# Shaping a nanobody against triosephosphate isomerase

The target is triosephosphate isomerase from the Patescibacteria group: MYNLKMAKKIIIANWKMNPETGEKAKELFSLSRKAALKLKNTKVVICPPNIYFQSLGGLASKSGRISMGAQDVSIFSGSGPQTGEISAEMLKKIGVEYVILGHSSRRELGESGSDINKKIKNSLATGLKPILCVGEKERCDNGEFMKVVEAQLKESLDGLKSEKSLKNLIIAYEPVWAISKKGSFKADNPDSVFGMSIFIRKTLAAILGEDAVKKIPIIYGGSVASQTVKDFLERGGVNGLLVGGKSLVAKEFEEILKIADSSK

The starting nanobody, numbered sequentially rather than by an antibody scheme, is: QLQLVESGGGLVQAGGSMRLSCAASGSISNEVMGWHRQAPGKQRELVAAIRDVGTFIDDSVKGRFTISRDNTKNTVYLQMNSLKVEDTAVYYCARLSFEGLPVDFYWGQGTQVTVSS

The predicted pose of the binder on its target:
């Protein structure tokens, strides 16, 4: 009696504003898909720029092992006069299943907690799976950084306590100080991430109720490399990773996926 | 089936100290262990958690409570110092599993801590 279960880990590749060409996007996706199809316990989500969904859309796996995600979505629903906007319904219809929301790069451009809240509600209503990013800009000894993360969660999740689709929500903890920057690499450590993952779960329980929180994955979105993946997954109290720059290097991403799949 | 047995609760004066123990029936190496409490009329809340050396201590008890573990005895401890009347609650040991979804919690029976003024 052998039982295949749903994935125990989720690895989300945030391509950001990359790659520059559709040919490179197709190559990177094909290599990442090949790696993902070998996994037994790991779900993979690839989040390219919107311009690549049509060329990549037919390549997602039938088994559901690899899925597509958007990097953002409109605060407006359906279709309408909003020039430049792409709605959750439009993304859903072309096979997108996930959407990154509240990423630090969007907050830096002025995106508010209220905007993020609307995007989460629209995403859940259409059956997309929102990946809500939270994280402090700076770390200090007095614990005020925890209040920043708490506020981000409260504002973004306002009014969602009775939402039936909360199991579709994912939280990504992405401390801004630990995101790879040009000319530097800073990473959090697994024990610190553990403390924050527990804090986030406690905060979510207060906002959404304990039963809902048990179904919501928490993932780590700071700088990761193949050498550190096992430590974050085994000691960090997280269900997966949001991978930025390392997701753009096919061999490095393949190694990250292999290690994640064999981690407990 | 893992069993968790709490001990060390009782009556203590405000300002005092108390150490709770949670003995597990099996190995707790690489497990996430925690302490929750439930005050009268309130919801159960997480107070502390530990995995190896990584810890979480809730802000309401930071500086007063410390969580620790002894893997050779399969035991988790909660050291409670400078106790206040508002710390009065039933304290539960828990094992938290993050290996899949839904996240699973395994609870002990609880031990009463009463802090008198």
């Amino acid at each position: 009696m052998y039982n295949l279960k749903m994935a125990k880990k989720i690895i989300i590749a945030n391509w950001k504003m990359n790659p520059e060409t559709g040919e490179k996007a197709k190559e990177l996706f094909s290599l990442s898909r090949k790696a993902a199809l070998k996994l037994k316990n790991t779900k993979v989500v690839i989040c390219p720029p919107n311009i690549y969904f049509q060329s990549l859309g037919g390549l997602a796996s039938k088994s559901g092992r690899i899925s597509m995600g958007a990097q953002d979505v409109s605060i407006f629903s359906g279709s309408g006069p909003q020039t430049g906007e792409i709605s959750a319904e439009m993304l859903k219809k072309i096979g997108v299943e996930y959407v990154i929301l509240g990423h630090s790069s969007r907050r830096e451009l002025g995106e508010s907690g209220s905007d993020i809240n609307k995007k989460i509600k629209n995403s859940l209503a259409t059956g997309l799976k929102p990946i809500l990013c939270v994280g402090e800009k700076e770390r200090c000894d007095n614990g005020e950084f925890m209040k920043v993360v708490e506020a981000q969660l409260k504002e973004s999740l306002d009014g969602l306590k009775s939402e039936k689709s909360l199991k579709n929500l994912i939280i990504a903890y992405e401390p801004v100080w630990a995101i790879s920057k040009k000319g530097s690499f800073k990473a959090d450590n697994p024990d610190s991430v553990f403390g924050m993952s527990i804090f986030i779960r406690k905060t979510l329980a207060a906002i959404l109720g304990e039963d809902a929180v048990k179904k919501i994955p928490i993932i780590y979105g700071g700088s990761v490399a193949s050498q550190t993946v096992k430590d974050f997954l085994e000691r960090g109290g997280v269900n997966g990773l949001l991978v930025g720059g390392k997701s753009l290097v096919a061999k490095e991403f393949e190694e990250i996926l292999k290690i994640a799949d064999s981690s407990k | 089936q893992l069993q968790l047995v709490e001990s060390g609760g009782g009556l203590v004066q405000a300002g005092g100290s108390m150490r709770l123990s949670c003995a597990a029936s099996g190995s707790i190496s690489n497990e996430v262990m925690g302490w929750h409490r439930q005050a009268p009329g309130k919801q159960r809340e997480l107070v502390a958690a530990i995995r190896d050396v990584g810890t979480f201590i809730d802000d309401s008890v930071k500086g007063r409570f410390t969580i620790s573990r002894d893997n050779t005895k399969n035991t988790v401890y909660l050291q409670m110092n400078s106790l206040k009347v508002e710390d009065t609650a039933v304290y539960y040991c828990a094992r938290l599993s993050f290996e899949g979804l839904p996240v699973d919690f395994y609870w002990g029976q609880g031990t009463q801590v009463t802090v008198s003024s």

None of these binders has been made or assayed, so every structure and outcome is a prediction.

## The CDR2 and CDR3 faces

The first candidate combines I50F in CDR2 with F98Y and L101D in CDR3. Binder I50 only grazes target F194. F98 rests on target I198, R201 and G237 and has a backbone hydrogen bond to N239, while L101 lies against target K215 and P217. Predicted affinity falls sharply, and the starting design remains the baseline. The variant cannot be placed reliably, so it is only a guess that added polarity spoils the nonpolar packing of CDR3.

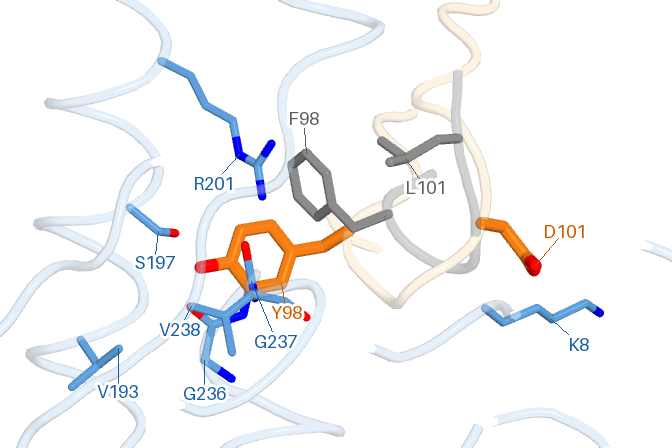
F98Y and L101D overlaid on the baseline pose near target R201 and G237, with old side chains gray, new ones orange and target residues blue. These views use one predicted model apiece and draw its polar contacts as dashes; only those that persist from model to model count as bonds in the text.

Next come T55S and D58T. Binder T55 brushes target F194 and G195, and D58 lies against target K202 in a salt bridge. The pair brings a steep fall in predicted affinity and is dropped. No dependable pose emerges, but removing the charge that pairs with the lysine is a plausible cause.

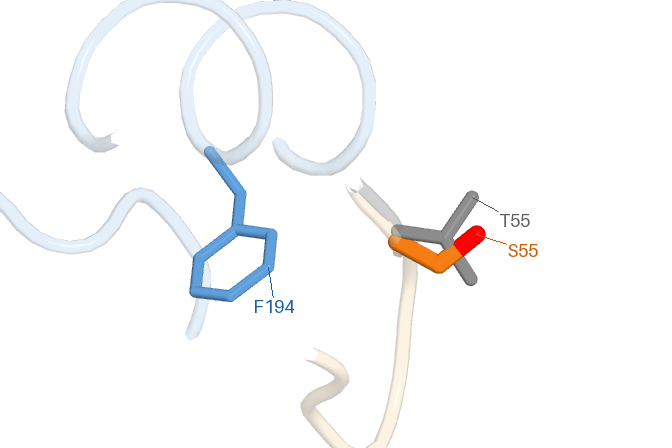
T55S superimposed on the baseline pose beside target F194.

The third candidate pairs I50Y with F56V. Whereas binder I50 hardly reaches target F194, F56 spreads across a helical surface formed by target G195, I198, F199 and K202. Predicted affinity falls far below the baseline, and the binding mode is uncertain. Valine probably cannot cover what the ring covers, though the bulkier residue at 50 could also be responsible.

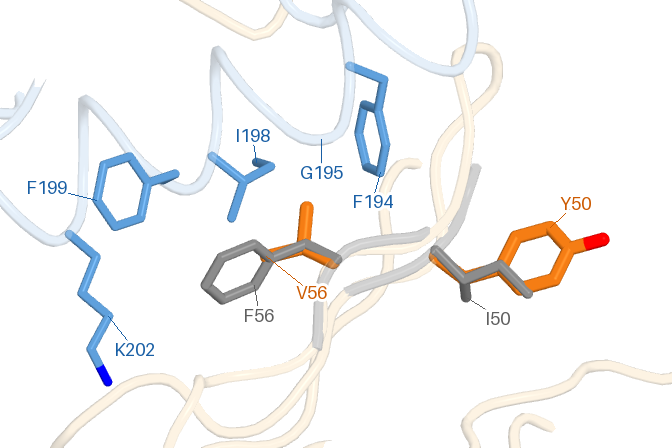
F56V and I50Y set on the baseline pose against target F194, G195, I198, F199 and K202.

D52E, F98H and V103Q follow. Binder D52 skims target R235, F98 occupies its site by target I198 and R201, and V103 leans on target K214, their backbones hydrogen bonded. The fall in predicted affinity is large, so the baseline stands. Without a trustworthy pose, I can only suspect that the two CDR3 sites prefer nonpolar side chains.

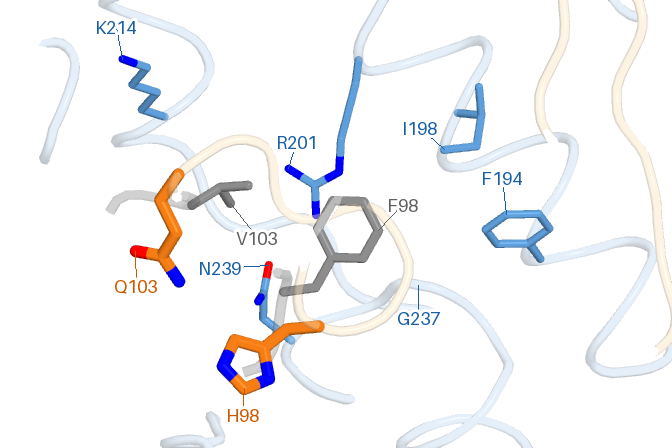
F98H and V103Q with target I198, R201, K214 and N239.

## Around target F194 and K214

The fifth candidate carries V32I, V53R and G100D. Binder V32, in CDR1, sits against target F194, while V53 and G100 make glancing contact with target D191 and N239, respectively. Predicted affinity rises, and all three mutations enter the baseline.

I32 still meets target F194, R53 still only grazes target D191, and D100 has no consistent partner. Elsewhere, binder L46, F56 and F98 lose their packing with target I198, G195 and G237, respectively. Isoleucine may fit the aromatic ring more snugly, but the contacts do not really explain the gain.

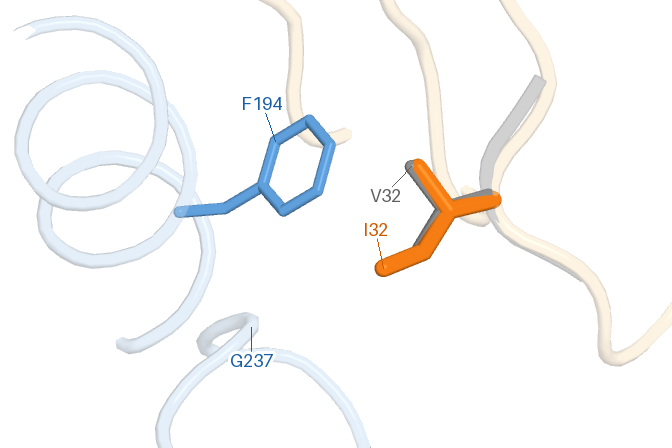
V32I beside target F194 and G237.

D100E and V103D then alter the unengaged D100 and the valine that holds target K214. Predicted affinity falls a long way, and neither is kept. The pose shifts: D103 loses both the packing and the backbone bond, and E100 scarcely reaches target K214. Binder R51 also loses its hydrogen bond to target E234, and R53 approaches the like-charged target R235. An acid beside a lysine looks attractive, but this site probably depends on nonpolar contact with the lysine's hydrocarbon stem.

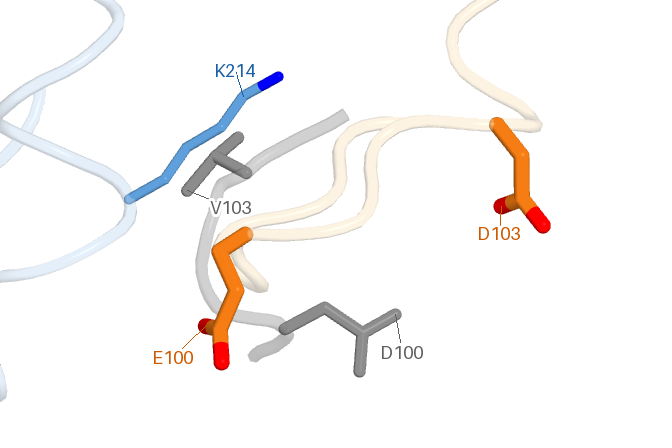
V103D and D100E near target K214, with the baseline binder overlaid on the new pose.

The seventh candidate makes F98L and F105Y. In this baseline, binder F98 contacts target I198 and R201 and bonds to N239, while F105 no longer has its initial contact with target K214. The result is a rise in predicted affinity, and both mutations are carried forward. L98 gives up target I198 but keeps R201 and the backbone bond, and Y105 settles against target K214. Binder R53 nears target R235 here too, so that proximity seems tolerable. Leucine may fit more easily while staying nonpolar, but either mutation could supply the gain.

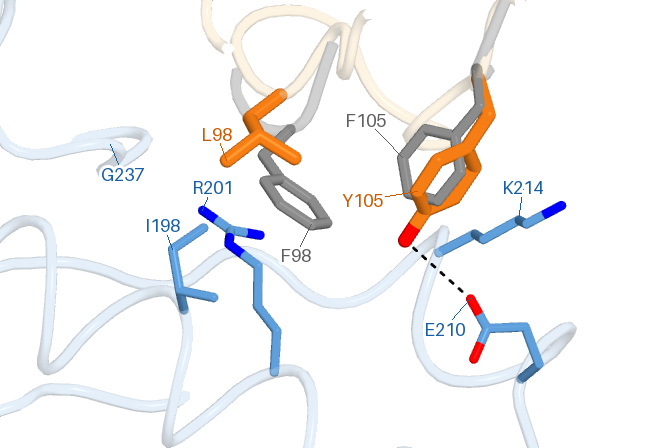
F98L and F105Y among target I198, R201, E210 and K214.

## The target R235 edge and the flanks of CDR3

R51G, S97D and V103L arrive together. Binder R51 lies across target F194 and R235 and hydrogen bonds to the backbone of E234, close to the like charge of target K264. S97 has no stable contact, and V103 holds target K214. Predicted affinity falls, leaving the baseline as it is. L103 preserves the valine's contacts and D97 remains free, but G51 barely reaches target F194. Binder D52 also loses a salt bridge that it has by now formed with target R235. Removing the side chain at 51 is a likely cost, though it is not isolated here.

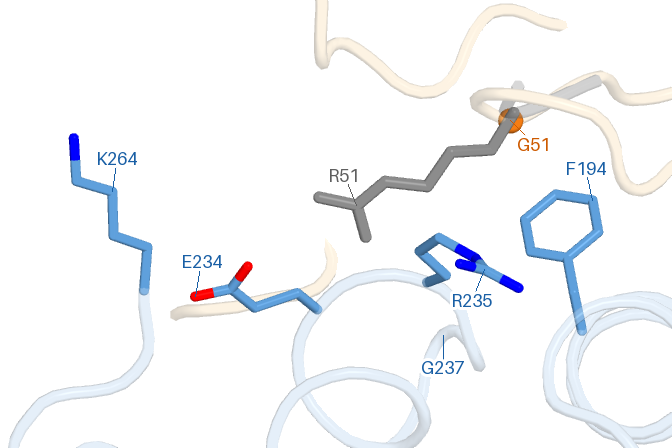
R51G with target F194, E234, R235 and K264.

The ninth candidate puts S97D with L96M, at two binder positions that have no lasting contact with the target. Predicted affinity rises, making this the baseline. Neither new residue engages the target steadily, so the contacts offer no explanation. An effect on the shape of CDR3, or long-range attraction to this lysine-rich surface, is possible.

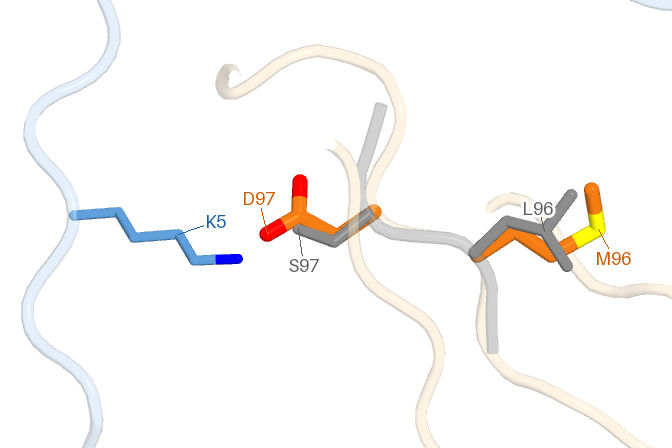
L96M and S97D shown with target K5.

R51L and D104N come next. Binder R51 still covers target F194 and R235 and bonds to E234, whereas D104 has no regular partner. Predicted affinity is essentially unchanged, and the baseline is retained. L51 keeps the packing without the hydrogen bond, and N104 stays unengaged. Set beside the glycine variant, this suggests that position 51 contributes more through its bulk than its charge.

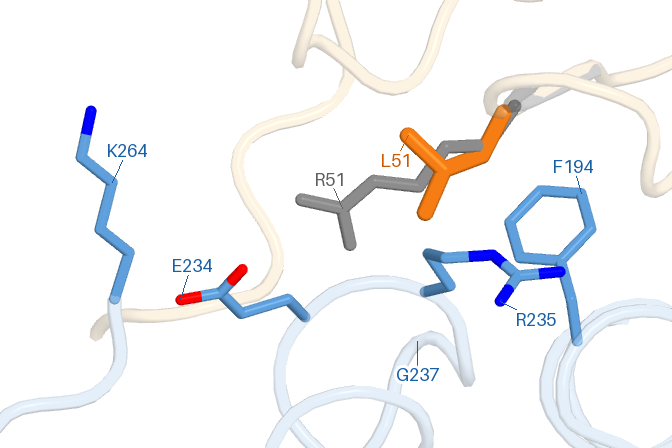
R51L next to target F194, E234 and R235.

The eleventh candidate introduces D97W and P102W. Binder D97 makes no steady contact, and P102 rests on target K214. Predicted affinity falls heavily, and both are discarded. W97 finds no partner, while W102 lies on target K215. Binder L101 leaves that lysine for target K8, K9 and I10, and L98 loses its hold on target R201 and N239. The large rings appear to push CDR3 out of its seat.

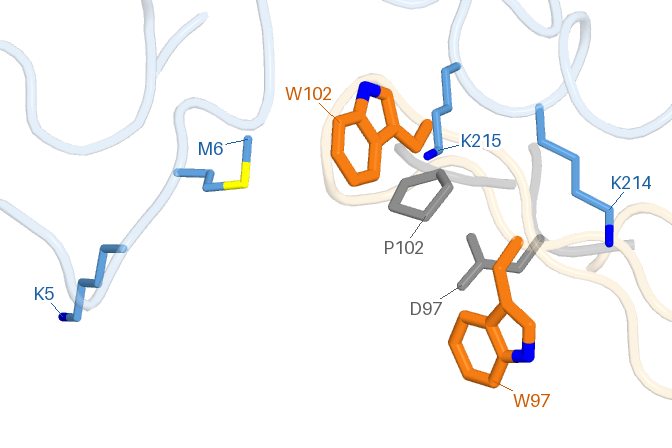
P102W and D97W with target K5, M6, K214 and K215.

D52E is then paired with V103L. Binder D52 forms its salt bridge to target R235 near the like-charged target D191, and V103 has its packing and backbone bond with target K214. There is a fall in predicted affinity, so the baseline holds. E52 has no stable contact, and although L103 keeps the valine's interactions, binder L101 slips off target K215. Either extra methylene could be the problem, by misplacing the carboxylate or by nudging the loop.

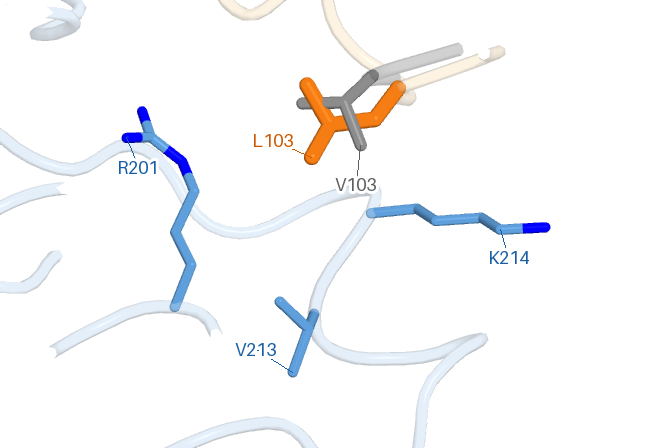
V103L alongside target R201, V213 and K214.

## The loop tips and their neighbours

The thirteenth candidate combines I50W and D100W. Binder I50 is at the fringe of target F194, and D100 now rests on target A7. Predicted affinity falls steeply, and neither mutation is adopted. W100 spreads over target K5, A7 and K8, and binder L46 and F56 gain packing, yet W50 still only grazes target F194 and D52 loses its salt bridge. Every aromatic tried at 50 accompanies a large loss, which hints that a ring there disturbs CDR2, although none is tested alone.

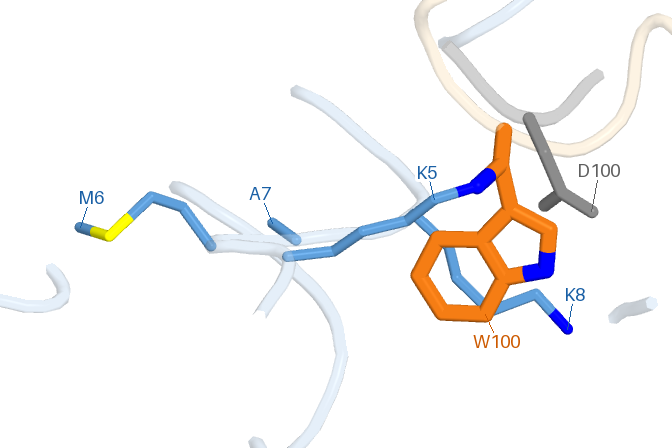
D100W against target K5, M6, A7 and K8.

G54R, T55Q and D100M follow. Binder G54 lightly touches target D191 and F194, T55 brushes target F194 and G195, and D100 sits on target A7. A large fall in predicted affinity rules this set out. R54 contacts target P190, D191, F194 and R235 and forms a salt bridge with D191, but it also brings its positive charge close to R235, which binder R51 no longer covers. Q55 remains peripheral, and M100 merely skims target N239. Crowding and repulsion may outweigh the new bridge, and losing the acid at 100 may add to the cost.

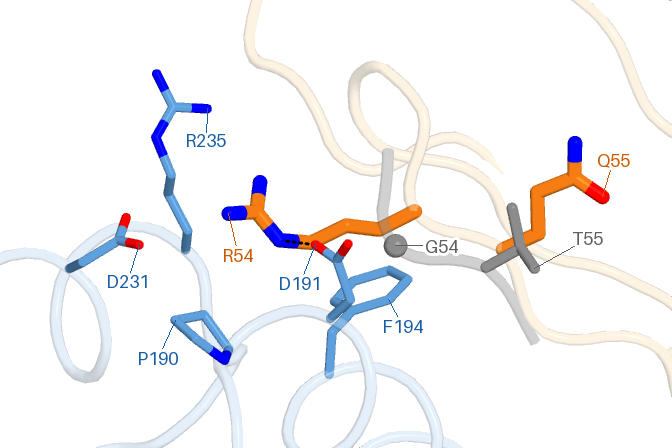
G54R and T55Q with target P190, D191, F194 and R235.

The fifteenth candidate makes R51L, G54A and P102S. Binder R51 engages target F194, R235 and E234, G54 is just within reach of target D191 and F194, and P102 leans on target K214. Predicted affinity stays about level, and the baseline is kept.

L51 retains the packing and A54 fits against target D191 and F194, while S102 only brushes target K214 and N239. Binder R44 gains a salt bridge to target E210, and binder L46 and F56 add packing. Against that, D52 loses its bridge and L98 leaves target R201. These gains and losses plausibly cancel.

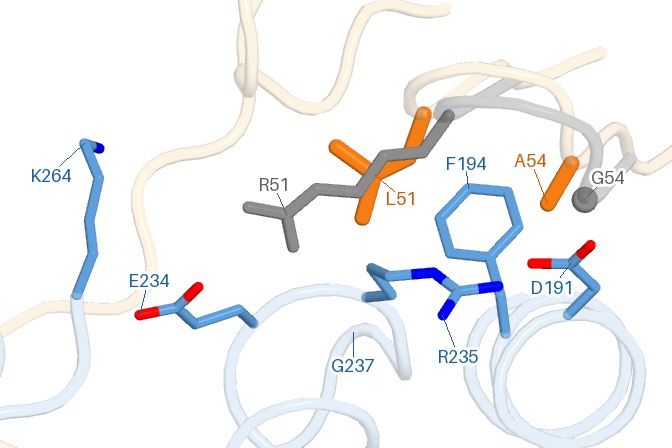
R51L and G54A near target D191, F194, E234 and R235.

## The interface as a whole

The best design is the ninth candidate, carrying V32I, V53R, L96M, S97D, F98L, G100D and F105Y. Its predicted affinity is far above that of the starting nanobody, and its interface is modelled with confidence.

Its sequence is: QLQLVESGGGLVQAGGSMRLSCAASGSISNEIMGWHRQAPGKQRELVAAIRDRGTFIDDSVKGRFTISRDNTKNTVYLQMNSLKVEDTAVYYCARMDLEDLPVDYYWGQGTQVTVSS

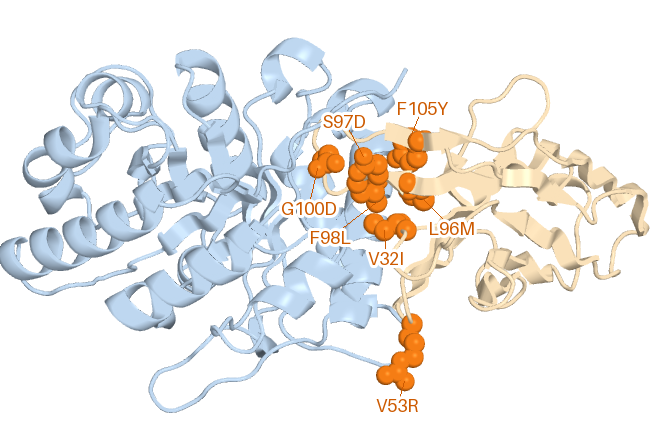
The final complex, with the target pale blue, the binder pale orange and the side chains that differ from the start as orange spheres.

The predictions favor nonpolar cover for target F194, I198 and F199, supplied by binder I32, A49 and the ring of F56. Beside this patch, target K202 pairs with the binder acids E45 and D58 and bonds to the backbone of L46. Binder position 51 seems to need enough side chain to lie on target F194 and R235, and either arginine or leucine serves. Aspartate suits position 52, though losing its salt bridge can apparently be offset.

In CDR3, the favored pattern is modest nonpolar side chains supported by backbone hydrogen bonds: L98 at target R201 and N239, L101 at target K215 and P217, and P102 and V103 at target K214. M96, D97, D100 and Y105 belong to improved combinations, but their individual worth is unresolved.

The predictions argue against aromatics at binder position 50, glycine at 51, arginine at 54, a smaller residue at 56 and loss of the acid at 58. They also disfavor polar replacements at 98, 101 and 103, leucine at 103, and tryptophan at 97, 100 or 102. All of these warnings come from combined mutations, but together they suggest that extra contacts are worth little when they unseat the existing ones.